Engineer: The target is a methylated-DNA--[protein]-cysteine S-methyltransferase from an Actinomycetota bacterium: MNVWHGTAKSPAGLVYFVCDESDQQIISARFDPRDIEGPARKSSLIHDAFAQYNEGVLDAFDGLDVPDANSAFNAKVYAAMRQIPPGTVHTYGELAARSGYSRAARAVGTACGRNEIVIVIPCHRVVASNGVGGYGYGVDTKVKLLVHEGVQGY

The starting binder is this nanobody: QVQLVESGGGSVQAGGSLRLSCVASGDTSSIWNMGWFRQAPGKEREGVAALRVDSGSTYYADSVKGRFTVSLDNAKNTVYLQMNSLKPEDTALYYCAAQVKKGLLSLSSERYDYWGQGTQVTVSA

The two are predicted to dock like this:
């Protein structure tokens, strides 16, 4: 599979992303340069989408494809995450219910922690019942994204 | 297949306003994004504004931010471009375009599948 990589600013820091050659499927997005591959590009539709998101077009990534998940469970969880509107949060239990796995909130939390495509698969919009919850890149990073999206109180 | 017909062009003095309309017909349910483009004599066509049909989200070229507004009337399958505080530099043939393939909101003309014939806007000093 031919891929390329890029770097984009976000409200929570630099994002390092990998995209396929069609420019329609983002393979990964991370807040560190781990696992980048392919030639670098400085401009693309993906860079434009991040710029739009930064300027307040909070659904800028809705037309972007992501890879198929490696299990039916993860596929449903990540799809349900992408349906959470910006400015809205769901608890892990609410996401579990929306994914069709209402009794599996802990397993849903594990799937959130394995998300390899930050912001585009919006695990930052999933919170604990008693607070903001964890985030693989630190709670401060999660809060910056939530504040950008208009979510207050974390 | 989608057909697009623009209207509302004309001549106006600098500082004035115009409202362009673009009526879409045919397979309009397949439209993912709508865009407005313009081409001045001797220049390349440039994107002016884009709108995501399902959410109403909009994106604008820097040269028109704060002056132009794109909007959609789903009941009439019509996209509007409200142009305020017009400048002579806005003089161009304005095109409406539709993207029927799933994709990101874009001001790049190559992303759009269907185009109207254009409507002329002329802004005199």

Where does it sit?

Analyst: All structures and binding outcomes here are computational predictions, with no assay behind them. Numbering is sequential along each chain and follows no antibody scheme.

The site combines a hydrophobic patch, including target L45, A49, F61 and L64, with the acidic E55, D59, D62 and D65. In the binder's CDR3 loop, L104 lies on that patch and K102 pairs with target D65. In CDR2, R52, S55 and S57 converge on target D59, while framework K65 pairs with target E55.

Engineer: The first variant makes two CDR3 substitutions, K102R and S106R. What happens?

Analyst: K102 rests on target G63 besides forming its salt bridge, and S106 only grazes target L45. The modelled interface deteriorates sharply, leaving no reliable placement for the binder. Either arginine may be too bulky, but their effects can't be separated.

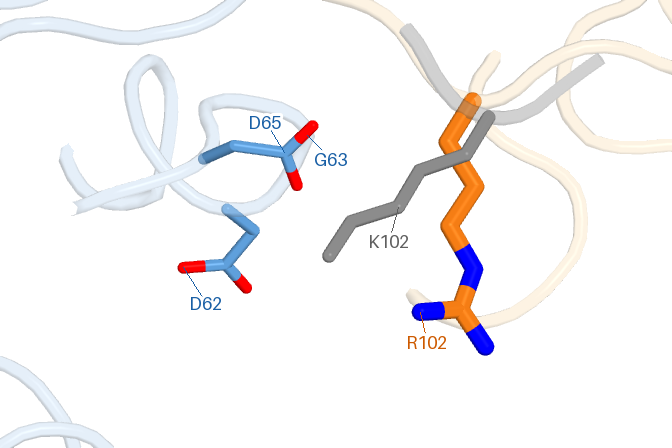
K102R near target D62, G63 and D65, overlaid on the earlier pose, with the old side chain gray, the new one orange and target residues blue. In every panel, a dashed line is a polar contact in that particular model; only those that persist from model to model count as bonds in the text.

Engineer: What about W32R in CDR1?

Analyst: W32 brushes target D62 and G63. The predicted effect is negative, and the binding geometry becomes uncertain. A nearby acid apparently isn't enough to make arginine useful, and the tryptophan may help support the binder's loops.

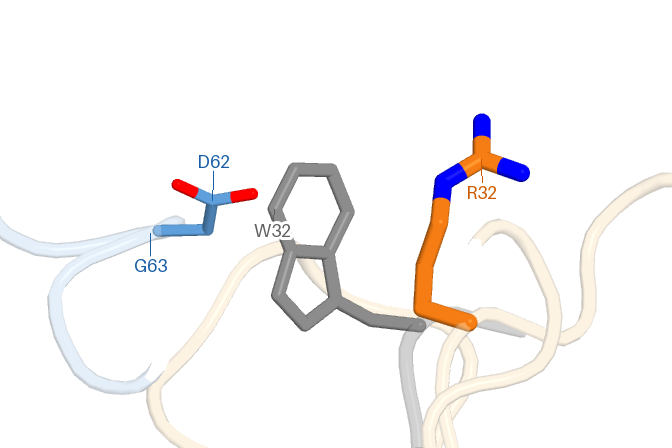
W32R beside target D62 and G63.

Engineer: And R52Y in CDR2?

Analyst: R52 forms a salt bridge with target D59. With tyrosine, the modelled interface improves, and this variant becomes the current lead. Y52 lies against target D59, A60, D62 and G63 and hydrogen-bonds to the backbone of A60 and G63. Binder K102 also gains a backbone hydrogen bond to target Q24, though it now sits near the similarly charged target R82. The broader fit plausibly outweighs the lost charge pair.

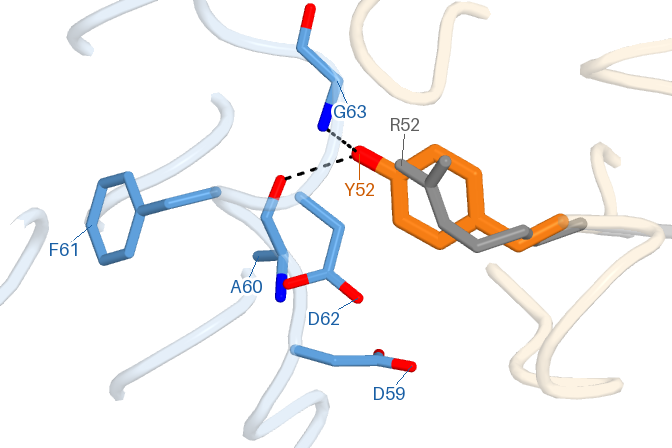
R52Y with target D59 through G63.

Engineer: With that tyrosine carried forward, how do Y52N and T58I fare?

Analyst: Y52 has the contacts just described, while T58, also in CDR2, hardly reaches target V57. The pair is computed to be strongly unfavorable, with no dependable pose. Asparagine probably covers too little of the surface that the ring occupied, although T58I may contribute.

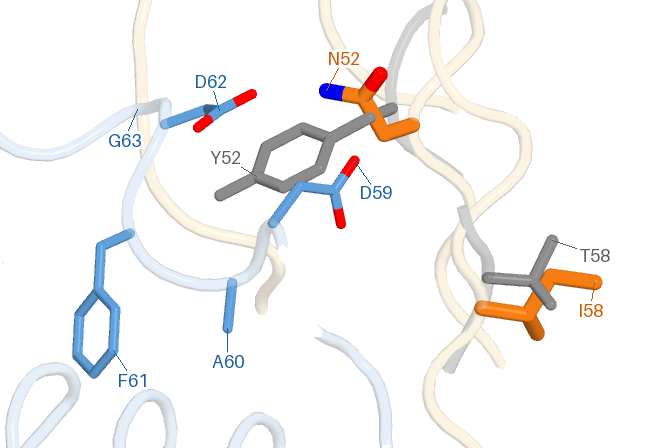
The Y52N and T58I variant with target D59 through G63.

Engineer: Suppose Y52F comes together with K102I.

Analyst: Y52 bonds to the target backbone, and K102 engages target Q24, G63 and D65. Changing both is predicted to diminish binding greatly, and no clear arrangement emerges. Phenylalanine lacks the hydroxyl, and isoleucine cannot form a salt bridge with D65. The lost charge is a plausible cause, but this variant doesn't isolate it.

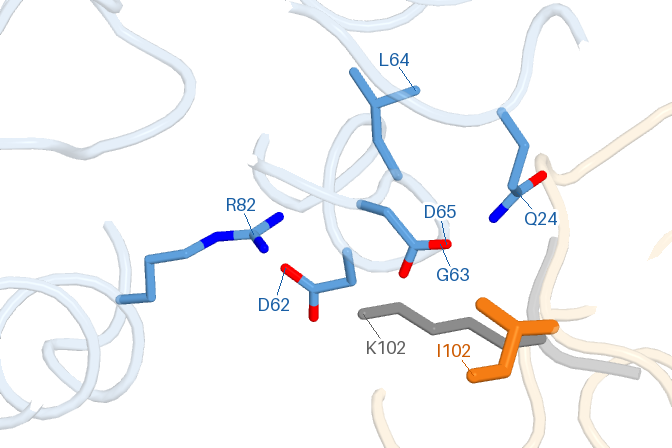
K102I overlaid on the earlier pose, with target Q24, D62 through D65, and R82.

Engineer: What do Y59Q and L104M do?

Analyst: Binder Y59, in CDR2, leans on target Q52. L104 nestles among target L45, I46, A49, F61, G63 and L64. The predicted effect is strongly negative, and the binder has no settled position. Flexible methionine may fill the patch less well than branched leucine, or glutamine may be a poor replacement for the flat ring.

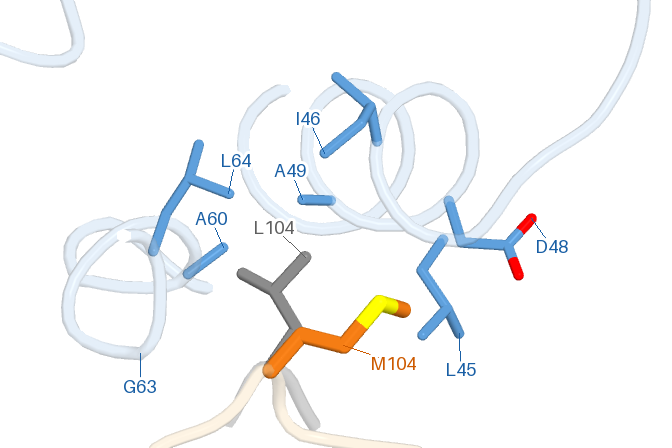
L104M overlaid on the earlier pose, among target residues including L45, I46, A49 and L64.

Engineer: How does G103R fare alone?

Analyst: This CDR3 glycine, between K102 and L104, lightly touches target Q24 and G63. The modelled interface deteriorates badly, and the docking is no longer trustworthy. Glycine takes little room and allows unusual backbone angles, which may let both neighbors reach their partners.

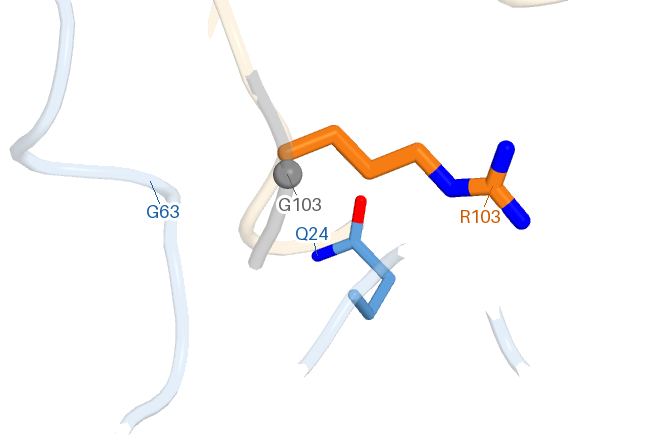
G103R near target Q24 and G63.

Engineer: What if Y52R restores the original arginine, alongside Q99N?

Analyst: Y52 lies along the target stretch from D59 to G63, whereas Q99 in CDR3 has no lasting target contact. The combination is computed to be highly unfavorable and yields no credible pose. Since the starting design docks with R52, I suspect Q99N contributes, perhaps by altering the shape of CDR3.

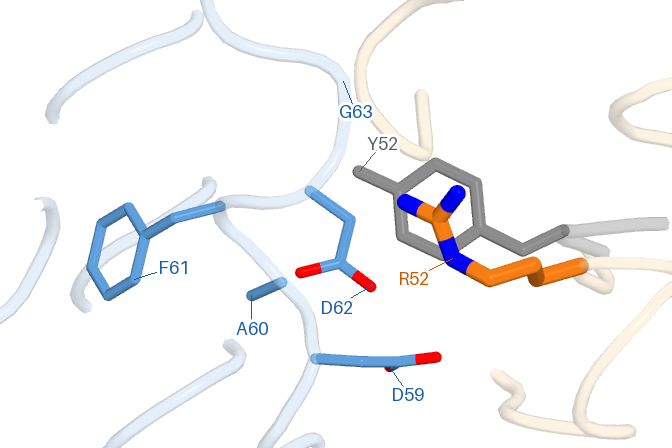
Y52R, from the variant with Q99N, beside target D59 through G63.

Engineer: And Y59V with G103K?

Analyst: These replace the ring against target Q52 and the glycine near target Q24 and G63. They are predicted to diminish binding severely, leaving the complex poorly defined. That fits a need for glycine at binder position 103, though valine's shorter reach could also matter.

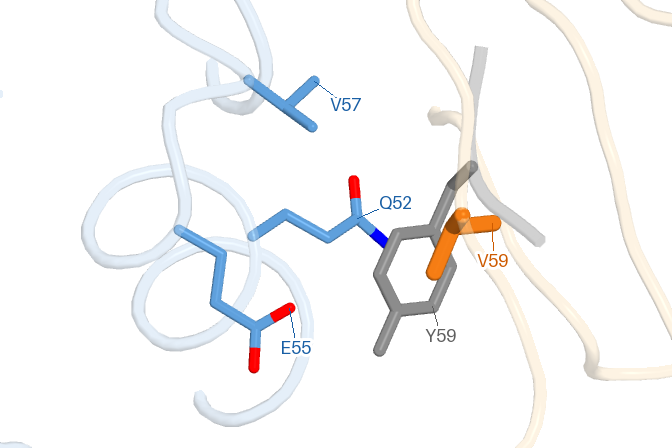
Y59V with target Q52, E55 and V57.

Engineer: What does S55W do in CDR2?

Analyst: S55 donates a hydrogen bond to target D59. The predicted effect is large and negative, with no convincing placement. Tryptophan removes the hydroxyl and probably crowds a spot suited to a small polar group.

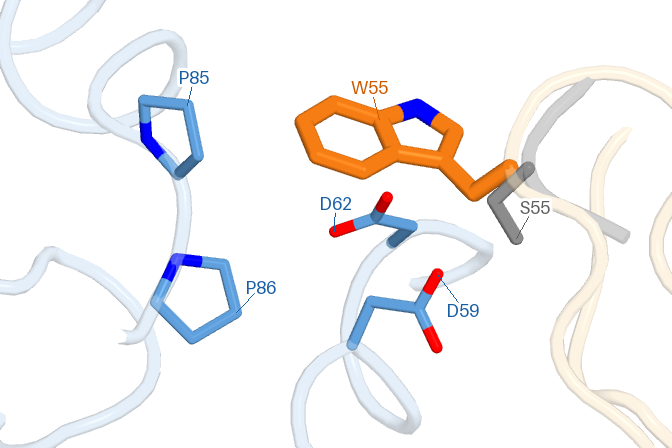
S55W overlaid on the earlier pose, with target D59, D62, P85 and P86.

Engineer: And S57R, close by?

Analyst: S57 also hydrogen-bonds to target D59. The modelled interface deteriorates steeply, and the binder's position is unresolved. Arginine complements aspartate in charge, but it is probably too long to use a partner that serine already reaches.

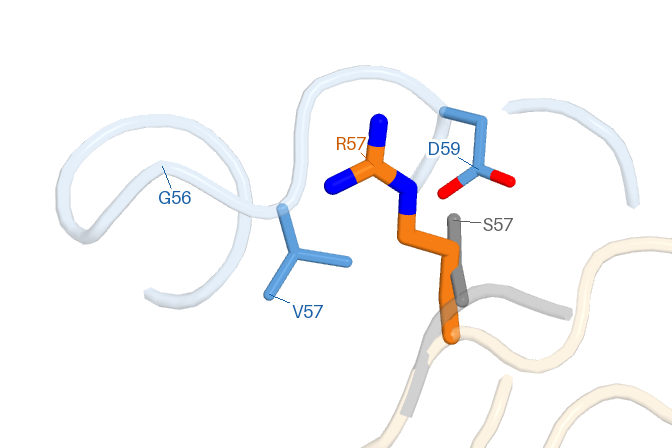
S57R with target G56, V57 and D59.

Engineer: How does Y52R behave when paired with R111Q?

Analyst: Y52 covers target D59, A60, D62 and G63. R111, in CDR3, rests on target L45 and hydrogen-bonds to Q24. The predicted effect is about neutral, so the R52Y design remains the current lead.

R52 regains its salt bridge with D59, and Q111 still meets L45. Binder K102 loses both its bond to Q24 and its closeness to target R82. Arginine at 52 thus seems workable in some settings, but the contacts don't explain why this pair keeps level.

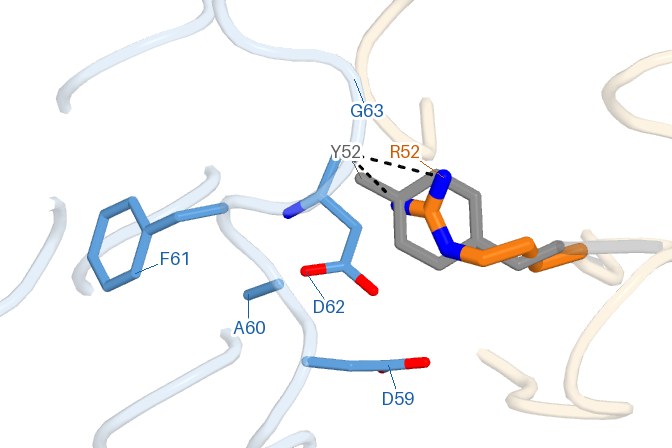
Y52R, from the variant with R111Q, beside target D59 through G63.

Engineer: What about Y52F with V53A?

Analyst: Y52 hydrogen-bonds to the backbone of target A60 and G63, while its CDR2 neighbor V53 makes no persistent target contact. Together the substitutions are predicted to boost binding, and this variant becomes the current lead.

F52 lies against target D59 and A60 without those hydrogen bonds, A53 stays off the target, and binder K102 loses its backbone bond to Q24. The contacts don't account for the gain. Alanine might let the loop settle better, but neither substitution can be credited alone. The hydroxyl is dispensable here, which casts more suspicion on K102I in the earlier pairing with Y52F.

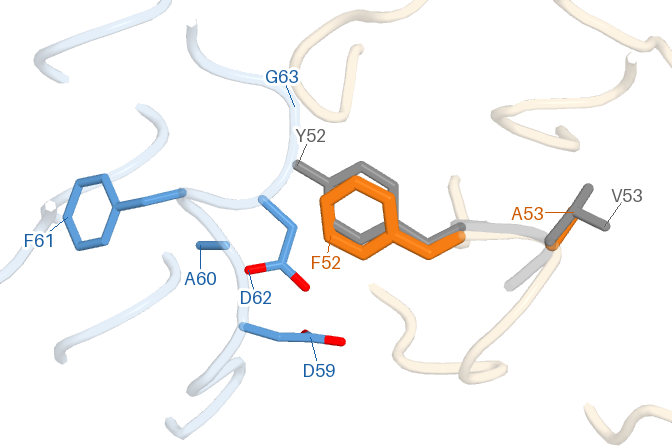
Y52F and V53A with target D59 through G63.

Engineer: With F52 and A53 in place, what does G103R do?

Analyst: The glycine still just skims target Q24 and G63. The substitution is computed to be very unfavorable. This time there is a defined pose, in which R103 forms a salt bridge with target D59, hydrogen-bonds to its backbone and touches D62. However, binder L104 loses contact with target I46 and A49. The new polar contacts seem to come at the cost of more valuable hydrophobic packing.

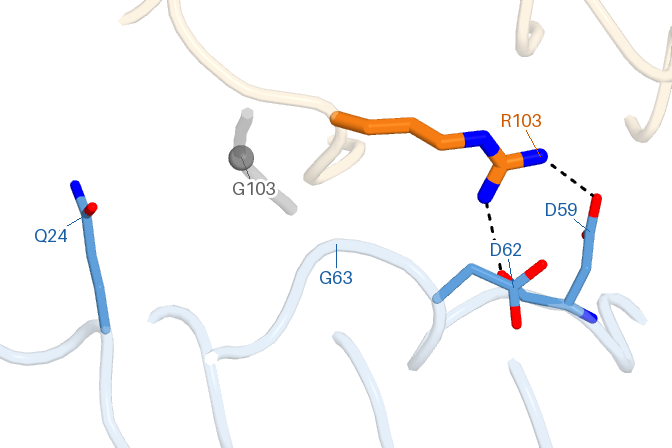
G103R with target Q24, D59, D62 and G63.

Engineer: And R111Q by itself?

Analyst: In the current lead, R111 lies against target L45. The predicted effect is negative. Glutamine keeps that contact, so the packing partners offer no explanation. One possibility is that positive charge helps at a distance against this acidic site, though the neutral result alongside Y52R suggests that context matters.

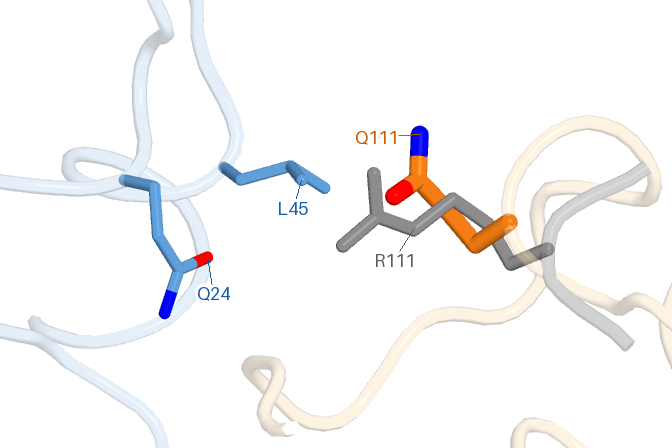
R111Q near target Q24 and L45.

Engineer: What happens with L105R in CDR3?

Analyst: L105 makes a backbone hydrogen bond with target Q52. Arginine is predicted to diminish binding drastically, and no reliable pose remains. A backbone bond needn't depend on the side chain, so the leucine may be holding the loop in shape, or its surroundings may tolerate charge poorly.

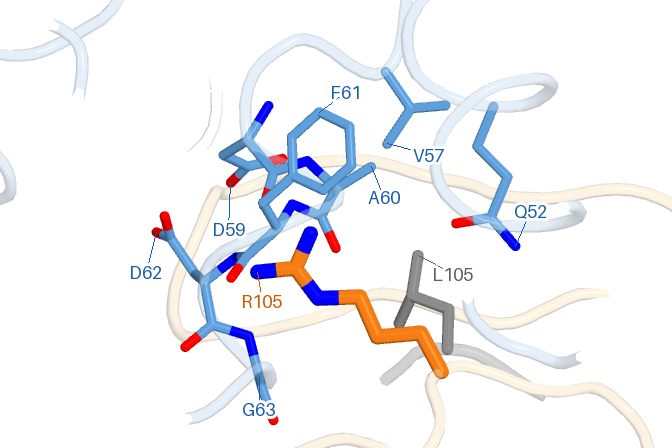
L105R overlaid on the earlier pose, with target Q52, V57 and D59 through G63.

Engineer: Which design comes out best overall?

Analyst: The one carrying R52F and V53A relative to the start. Its modelled interface is far better than the starting one and is predicted with confidence: QVQLVESGGGSVQAGGSLRLSCVASGDTSSIWNMGWFRQAPGKEREGVAALFADSGSTYYADSVKGRFTVSLDNAKNTVYLQMNSLKPEDTALYYCAAQVKKGLLSLSSERYDYWGQGTQVTVSA

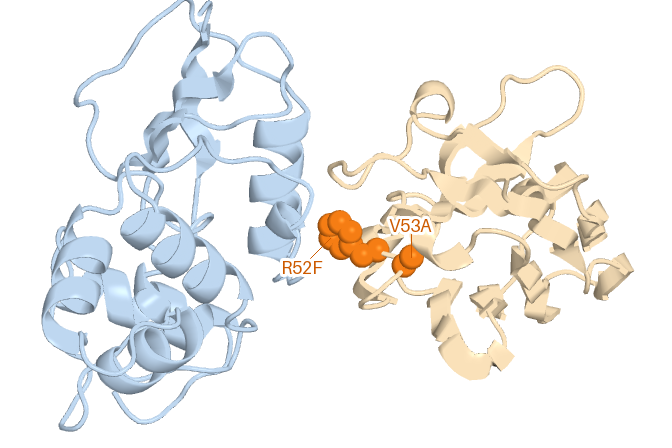
The final complex, with the target pale blue, the binder pale orange, and the R52F and V53A side chains as orange spheres.

Engineer: So what does this target want from a binder?

Analyst: The predictions favor a hydrophobic anchor with closely fitted polar contacts around it. In CDR3, that means leucine at 104 against target L45, I46, A49, F61 and L64, glycine at 103, and lysine at 102 paired with target D65, although K102 and L104 change only in double variants. They also favor keeping binder L105 by target Q52 and R111 on target L45.

In CDR2, they favor an aromatic ring at 52 over target D59 and A60, best as phenylalanine with alanine at 53, and small hydrogen-bonding serines at 55 and 57 facing D59. Binder W32 on target G63, Y59 on target Q52 and K65 paired with target E55 complete the interface.

They argue against bulk at binder positions 55, 57 and 103, and against adding positive charge simply because the site is acidic. Arginine at 32, 57, 103 or 105 is computed to be unfavorable, even where it gains a salt bridge.